The target was the bacterial phosphocarrier protein HPr: MVSQKITIKNPSGLHARPASILAQAAGKCSSNVIIVYGEKRIQVKSILNIMAAAIKCGTEVELQCTGETEEEDLKTLVTLIESGLGE

The starting binder was an antibody Fv: VH: QVQLVQSGAEVKKPGASVKVSCKASGYTSTLATINWMRQAPGQGLEWMGWILVLVGIAKYADKFQGRVTFTLDTSISTAYMELSRLRSDDTAVYYCARGLLDRRAFDYWGQGTLVTVSS VL: DVVMTQSPLSLPVTLGQPASISCRSSQSLSDSNGRYSVHWYLQKPGQSPQLLIYKISNRASGVPDRFSGSGSGTDFTLKISRVEAEDVGVYYCMQNLYGRATFGQGTKLEIK

Structure prediction before any mutation:
């Protein structure tokens, strides 16, 4: 398992198109992809779980990837989130 | 190294549709967008939107929402822009350009595709 | 929508002299996350646009060091320290801070 703390920078947070981009990108990963936010563990491949978490702009979360391609997948998803998820 | 090659010029009548292709060659990251711009004769550049290569999700400028569709065929490294319900003021050179997610600048541009809409 | 306003729109310059192009945004492009997405392009006659400067002040690969960029907030500037004949064309500023790019109107640089 590899992980990185990351701040959600896009204005909408993890809603609408940003949530869809993140979920679909995670869906292309072989790794199990989890966001840890407080006591919550969010299955990032599920757009419904992302949206239900109501994560706002400015929130720090921990992104975790577990699997054979965990380092590559973490790098990809961190880059995507830091780019603003289309915003 | 990186090259974007667009399809050839098109002449269309009002009410028709046009589909412009943009084929990428050389090193191309999936952490990129393909952006579409147009430039009417003697006018400036106008952004039409982007498609994110990794997931095929698009964003359109409000002006084109409902008339333009961006698609990808990743098997041939090609992006497409389709503009429908053409009118004479859609006459322009259409460009594709690569945008890297970490820079958001457009670092490689296609050669442009002239679309002429005339009755 | 962020409006990018360029000044001047027409810029006749004597060879070897400096040139300066201004671009002003309708809202601050300096965000609290330190993200900057203001870029400059040159479109030479009959050519596609080419990237000159990205993220305010970084020169793209192969761009001569006589080109420099600066700015913050709503005010951004492209400078050419000594204009050469190959610099003729239309210069565009662009913002893309939130994934919704907008271009300035263009500045046509000509040799007097």

Residues are numbered sequentially along each chain, not by an antibody scheme. Binder residues are labelled heavy or light, and all others belong to HPr. Every structure and effect described here came from computational prediction of the interface, and none was measured.

The site spanned two helical stretches of HPr and nearby loops. In the starting model, the second heavy-chain loop, CDR-H2, lay along the stretch from Arg17 to Lys28, covering nonpolar Ile21 and Ala25. CDR-H1 and CDR-H3 met the other stretch, at Thr76, Thr79 and Ser83. The light chain reached the loop residues Lys9, Pro11 and Glu87. Each step was compared with the reference, meaning the best design up to that point.

## Step 1: heavy L31D and L52D

Aspartate replaced two leucines: heavy Leu31, which rested on Thr76 and Thr79, and heavy Leu52, which lay against Ile21. The variant came out far behind in the prediction. It could not be placed reliably on HPr, so there were no new contacts to read. Burying a carboxylate without a partner is costly, a likely problem beside Ile21, although either substitution could have been responsible.

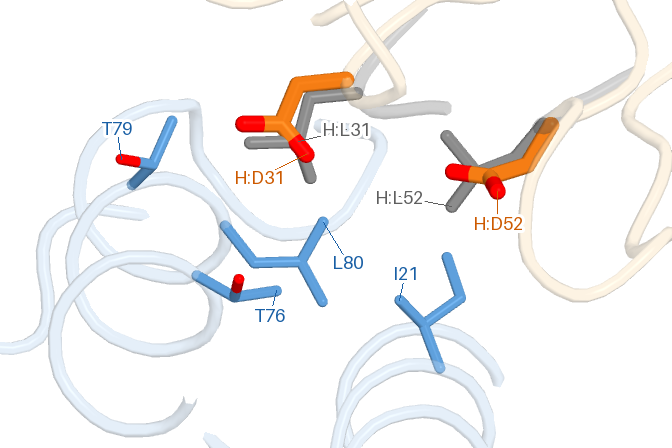
Heavy L31D and L52D on the earlier pose, with old side chains gray, new ones orange, and HPr Ile21, Thr76, Thr79 and Leu80 blue. In every panel, a dashed line is a polar contact in that particular model; some don't hold up in repeat predictions, and the text doesn't count them.

## Step 2: light Y98G

Light Tyr98, in CDR-L3, leaned on Pro11 and Glu87. Changing it to glycine gave a poorer predicted binder. The glycine only grazed Gly86 and Glu87, and heavy Val55 lost touch with Lys28. Aromatic rings fit well against proline, and this version of the interface probably drew some support from that pairing.

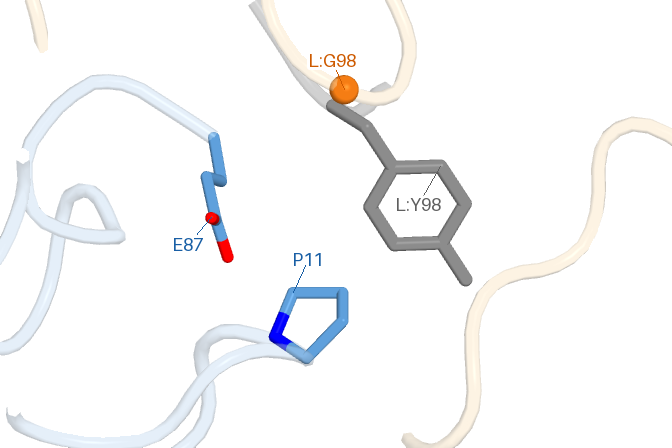
Light Y98G beside HPr Pro11 and Glu87.

## Step 3: light R35I

In CDR-L1, light Arg35 lay alongside Lys9 and was exchanged for isoleucine. The prediction put this variant far behind the reference. Isoleucine found no lasting contact. Across the interface, heavy Leu52 left Ile21, heavy Leu54 left Lys28 and heavy Ile57 left Arg17, which gained a hydrogen bond to the backbone of heavy Ala58. Although arginine and lysine share a charge, the long arginine side chain may have helped seat the whole Fv.

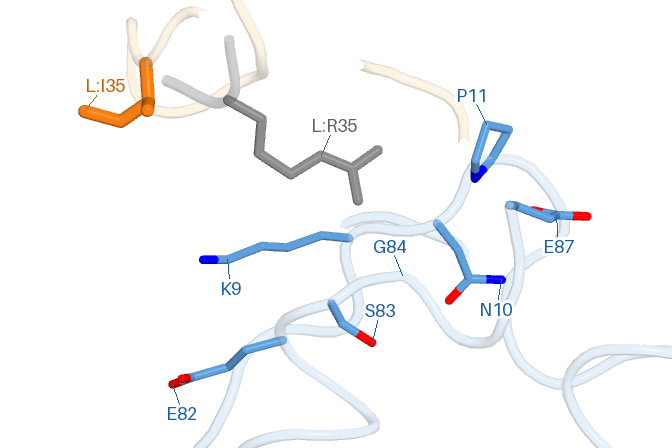
Light R35I with nearby HPr residues, including Lys9, Pro11 and Glu87.

## Step 4: heavy L52M and light N33D

Heavy Leu52, touching Ile21, became methionine, while light Asn33, touching Lys9 from CDR-L1, became aspartate. The pair came out ahead in the prediction, and both entered the reference.

Heavy Met52 reached Leu80 as well as Ile21, linking the two helical stretches, and light Asp33 added a salt bridge to Lys9. Contacts of heavy Val55 with Lys28 and heavy Leu101 with Ser83 dropped away. A flexible nonpolar chain suits a hydrophobic patch, and an acid suits a lysine, so either or both could explain the gain.

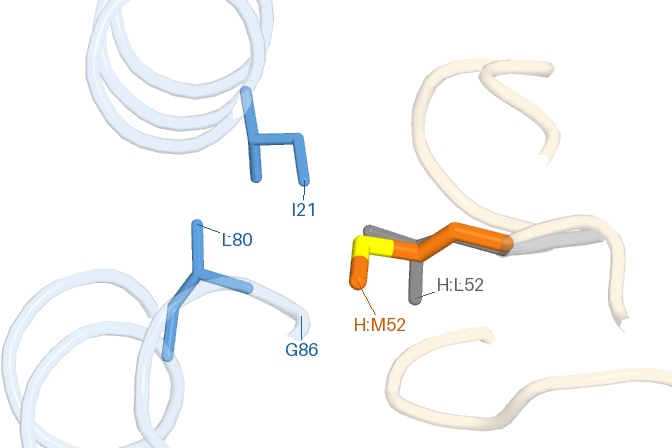
Heavy L52M with HPr Ile21, Leu80 and Gly86.

## Step 5: heavy D102L

Heavy Asp102, in CDR-H3, had no consistent contact with HPr. With leucine in its place, the design was a better predicted binder and became the reference. Heavy Leu102 settled against Thr79, Glu82 and Ser83. Even polar residues offer carbon surfaces, and leucine probably covered these where aspartate would have been repelled by Glu82.

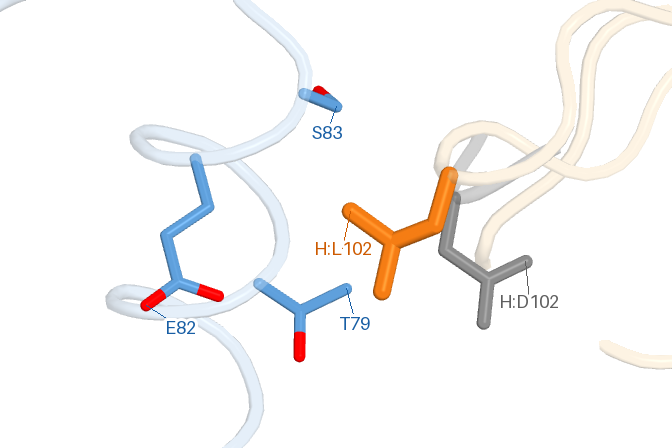
Heavy D102L with HPr Thr79, Glu82 and Ser83.

## Step 6: heavy L101R and light L97I

Arginine replaced heavy Leu101, which in this reference sat against Ser83, and isoleucine replaced light Leu97, which brushed Glu87. The result was a much poorer predicted binder.

The Fv adopted a different pose, in which heavy Arg101 formed salt bridges with Glu72 and Asp73 and a hydrogen bond with Thr76. Light Ile97 had no regular partner. Attractive as the new bonds looked, they apparently came with a less favorable fit overall.

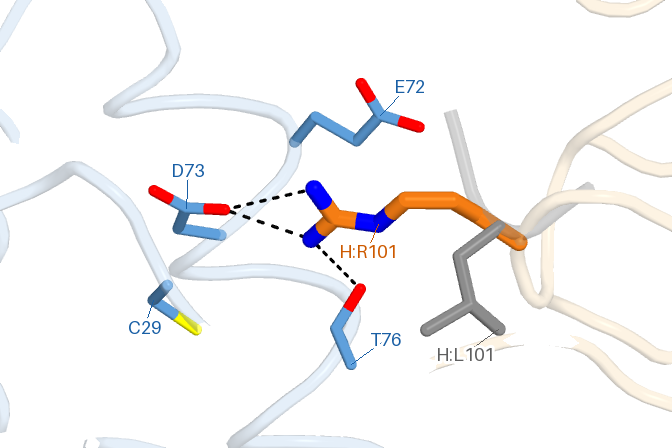
Heavy L101R with HPr Cys29, Glu72, Asp73 and Thr76, the earlier binder overlaid on the variant's pose.

## Step 7: light R100T

Light Arg100, a CDR-L3 residue with no persistent hold on HPr, was changed to threonine. The variant finished about level in the prediction, and the reference was kept. Threonine also stayed clear of the target, while heavy Leu54 lost its contact with Lys28. Neither that contact nor the arginine's charge seemed to matter much.

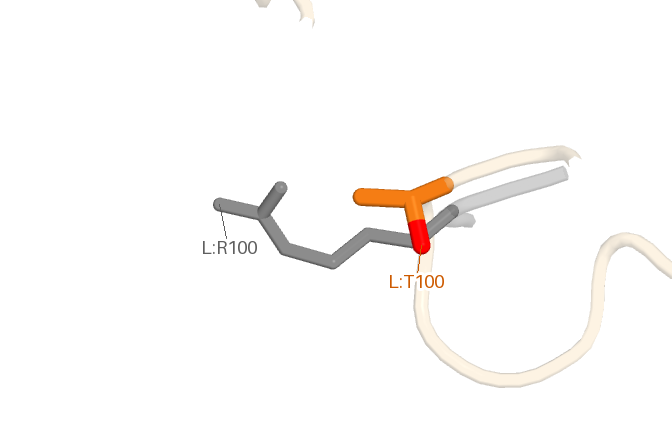
Light R100T, with no HPr residue near enough to draw.

## Step 8: heavy I57L and light D33S

Heavy Ile57, in CDR-H2, nestled among Arg17, Ser20, Ile21 and Gln24, and light Asp33 touched Lys9. They became leucine and serine, respectively. This variant fell far behind in the prediction.

Heavy Leu57 retained only Ile21, light Ser33 made no stable contact, and heavy Lys59 parted from Arg17. Leucine branches farther from the backbone than isoleucine and may have fitted the helix less well. Serine also removed the charge facing Lys9, so the cause could not be assigned to one position.

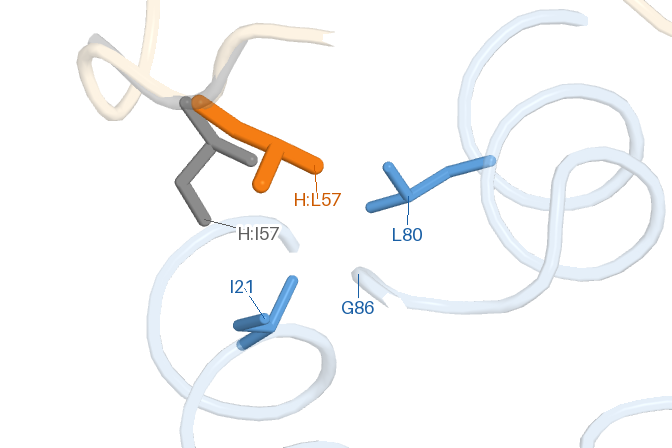
Heavy I57L with HPr Ile21, Leu80 and Gly86, the earlier binder overlaid on the variant's pose.

## Step 9: light I56A

Light Ile56, in CDR-L2, made no sustained contact with the target. Trimming it to alanine produced a much poorer predicted binder. Alanine did not engage HPr either, yet heavy Ile57 lost Arg17 and Ser20, heavy Leu31 picked up Thr76, and the backbone of heavy Ala58 bonded to Arg17. Direct contacts did not explain the result, but the isoleucine may have supported neighboring binder loops.

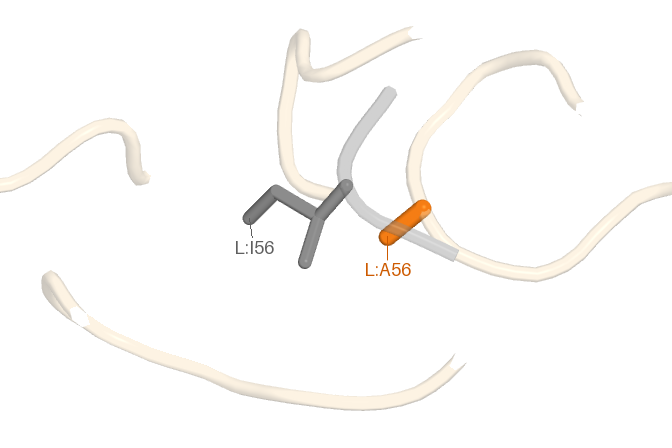
Light I56A, with no HPr residue within drawing range.

## Step 10: heavy L102D and R104Y

Heavy Leu102, lying on Thr79, Glu82 and Ser83, reverted to aspartate. Its CDR-H3 neighbor heavy Arg104, which hydrogen-bonded to the backbone of Ser83 and Glu87, became tyrosine. Together they came out behind in the prediction.

The aspartate was again disengaged, while heavy Tyr104 rested on Ser83 and bonded to the backbone of Glu82. Undoing step 5 could account for the loss, leaving the tyrosine's own effect uncertain.

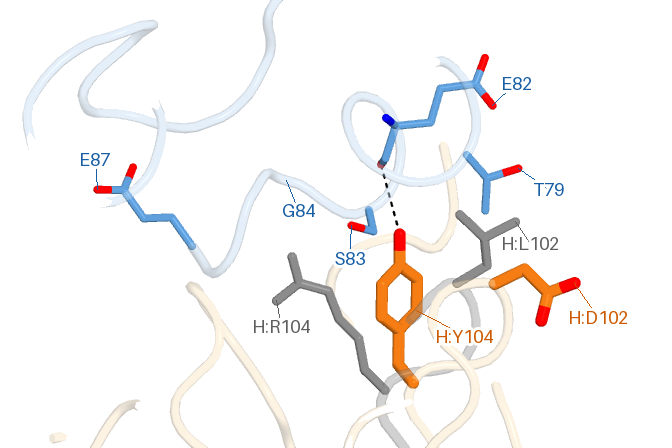
Heavy R104Y and L102D with HPr Thr79, Glu82, Ser83, Gly84 and Glu87.

## Step 11: heavy L54K and light D33Y

Lysine took the place of heavy Leu54, which met Ala25 and Lys28 from CDR-H2, and tyrosine took that of light Asp33, next to Lys9. The prediction placed the variant far behind.

Heavy Lys54 only skimmed Lys28, though light Tyr33 still lay against Lys9. Heavy Leu31 shifted from Thr79 to Thr76, and heavy Val55 lost Gln24. Both substitutions plausibly worsened the charge match, one adding a positive charge near a target lysine and the other removing a negative one.

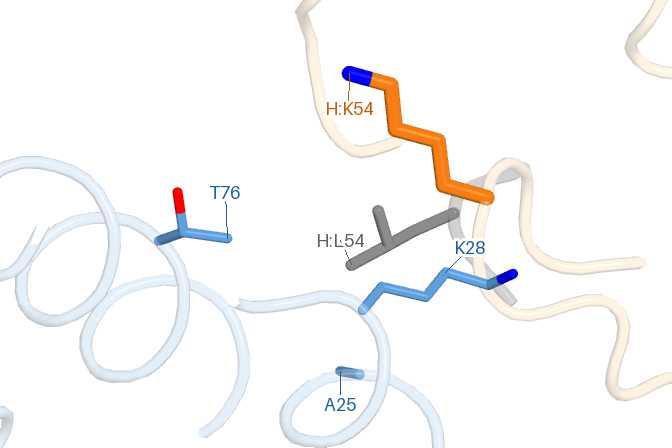
Heavy L54K with HPr Ala25, Lys28 and Thr76.

## Step 12: heavy I57P and light Y98D

Heavy Ile57, in contact with Arg17, Ser20, Ile21 and Gln24, became proline, and light Tyr98, on Pro11, became aspartate. This was a far poorer predicted binder, with no dependable placement on HPr. Proline may have distorted CDR-H2, and aspartate may have been repelled by Glu87, but neither idea could be checked against contacts.

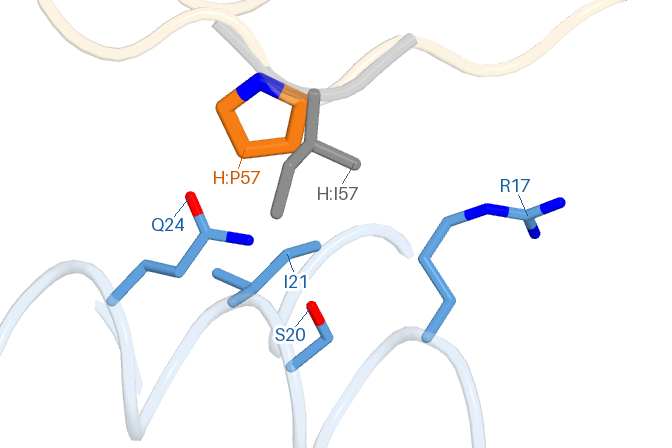
Heavy I57P on the earlier pose, with HPr Arg17, Ser20, Ile21 and Gln24.

## Step 13: heavy R104N and light L97G

Asparagine replaced heavy Arg104, the hydrogen-bond donor to Ser83 and Glu87, and glycine replaced light Leu97, at the fringe of Glu87. The design landed far behind in the prediction, and its orientation on HPr was unresolved. Asparagine may have been too short to reach the target backbone, or glycine may have loosened CDR-L3.

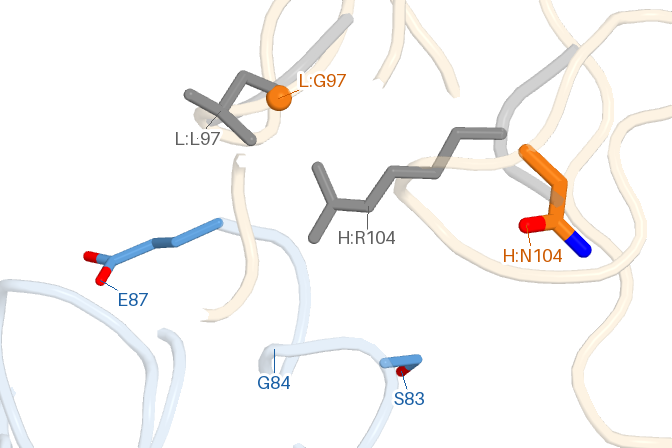
Heavy R104N and light L97G on the earlier pose, with HPr Ser83, Gly84 and Glu87.

## Step 14: heavy R104I

Heavy Arg104, bonded to the backbone of Ser83 and Glu87, was now changed alone, to isoleucine. A much poorer predicted binder resulted. Heavy Ile104 kept no firm contact, and heavy Lys59 no longer rested on Arg17. Backbone carbonyls near the end of a helix are often free to accept hydrogen bonds, and isoleucine's side chain cannot donate any. That was the likely deficit.

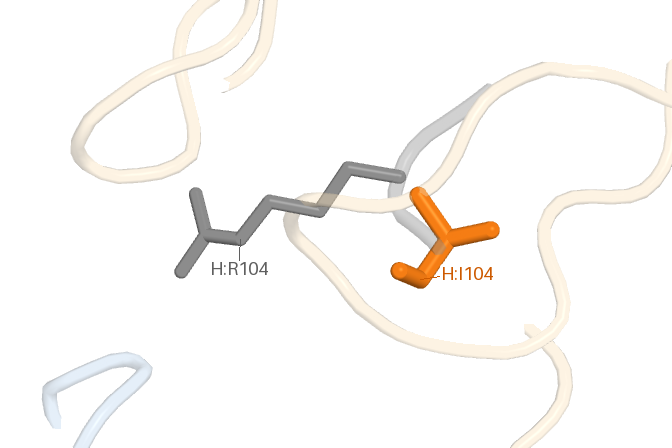
Heavy R104I, with the earlier binder overlaid on the variant's pose and no HPr residue near enough to draw.

## Step 15: heavy T30K and R104K

Lysine was introduced at heavy Thr30, a CDR-H1 residue without a regular target partner, and at heavy Arg104, with its backbone bonds to Ser83 and Glu87. This variant came out ahead in the prediction and became the reference.

Heavy Lys104 kept the bond to Ser83, heavy Lys30 stayed off the target, and light Tyr98 regained contact with Glu87. Lysine preserved a long, positive donor, which probably explained why it was tolerated. The contacts did not clearly account for the gain or show which substitution supplied it.

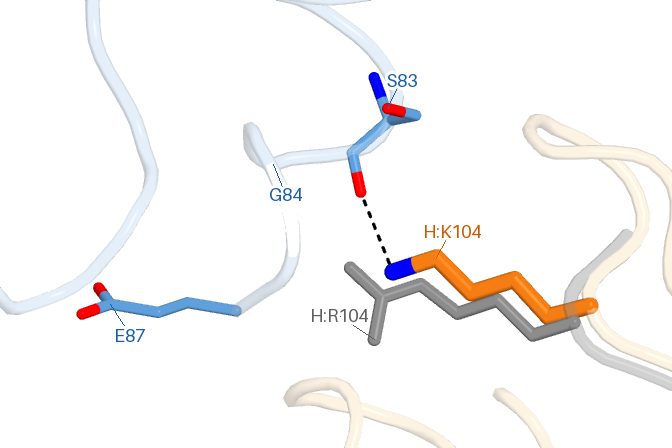
Heavy R104K with HPr Ser83, Gly84 and Glu87.

## Step 16: heavy L54E and light L97K

Heavy Leu54, by now only glancing off Ala25, Lys28 and Thr76, became glutamate. Light Leu97, just reaching Glu87, became lysine. The prediction left this pair far behind, without a trustworthy pose. On paper each new charge had an opposite nearby, Lys28 or Glu87. Exposed salt bridges often yield little, however, and either leucine may have helped shape its own loop.

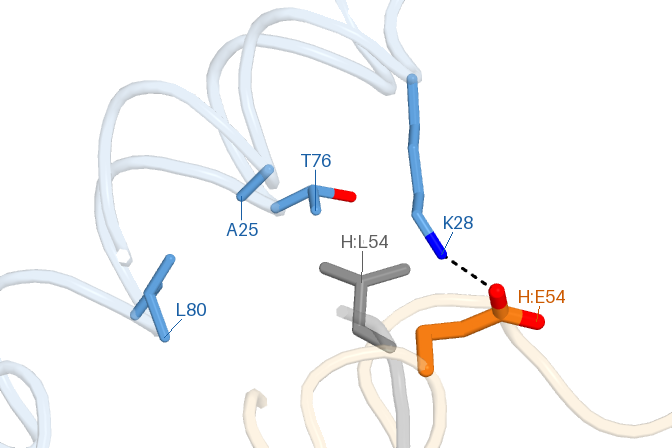
Heavy L54E with HPr Ala25, Lys28, Thr76 and Leu80.

## Step 17: light Y98G

Light Tyr98, against Pro11 and Glu87, was again changed to glycine, this time in the updated reference. The variant was roughly level in the prediction, and tyrosine was retained. Glycine made only faint contact with Gly86 and Glu87, while light Arg35 came to rest on Lys9. The contrast with step 2 suggested that the intervening substitutions had made the interface less dependent on the ring.

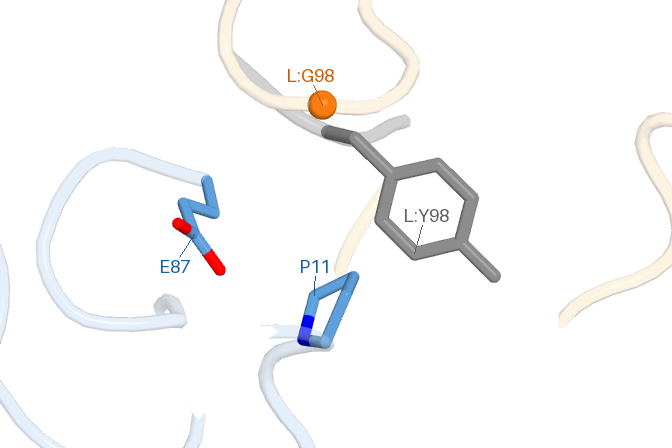
Light Y98G with HPr Pro11 and Glu87.

## The resulting design

The best design was the reference set in step 15, carrying heavy T30K, L52M, D102L and R104K with light N33D. It was a far better predicted binder than the starting Fv, and its interface was modelled with confidence.

Its sequence was: VH: QVQLVQSGAEVKKPGASVKVSCKASGYTSKLATINWMRQAPGQGLEWMGWIMVLVGIAKYADKFQGRVTFTLDTSISTAYMELSRLRSDDTAVYYCARGLLLRKAFDYWGQGTLVTVSS VL: DVVMTQSPLSLPVTLGQPASISCRSSQSLSDSDGRYSVHWYLQKPGQSPQLLIYKISNRASGVPDRFSGSGSGTDFTLKISRVEAEDVGVYYCMQNLYGRATFGQGTKLEIK

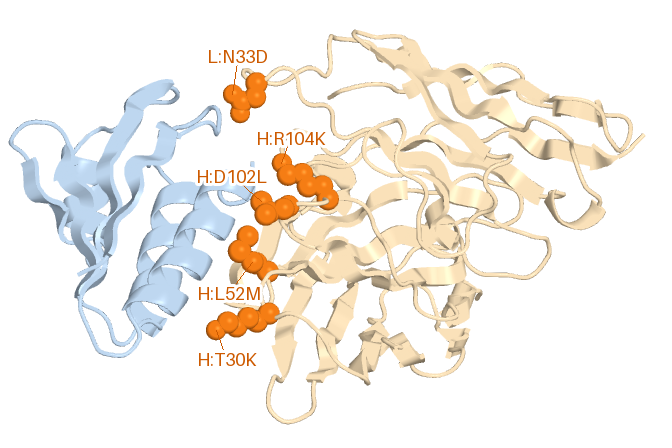
The final complex, with HPr pale blue, the binder pale orange and the substituted side chains as orange spheres.

## What HPr wants from a binder

The predictions favored nonpolar heavy-chain side chains across both helical stretches: heavy Met52 spanning Ile21 and Leu80, heavy Ile57 along Arg17 to Gln24, and heavy Leu102 on Thr79, Glu82 and Ser83. Of these, only the leucine's benefit was isolated. Heavy Leu31, heavy Trp50 and heavy Val55 completed that surface.

Around it, they favored a long hydrogen-bond donor, lysine or arginine, at heavy position 104 to reach the Ser83 backbone, and the leading designs had aspartate at light position 33 opposite Lys9. Light Arg35 and light Ile56 were worth keeping despite modest or absent contacts, whereas light Arg100 and, eventually, light Tyr98 tolerated replacement.

The predictions disfavored isoleucine at heavy position 104. They also disfavored variants that reshaped heavy Ile57 or put charges at heavy positions 31, 52, 54 or 101, although those substitutions were tested only in pairs. On that evidence, trading these nonpolar side chains for charges was best avoided, even with an opposite charge on HPr nearby.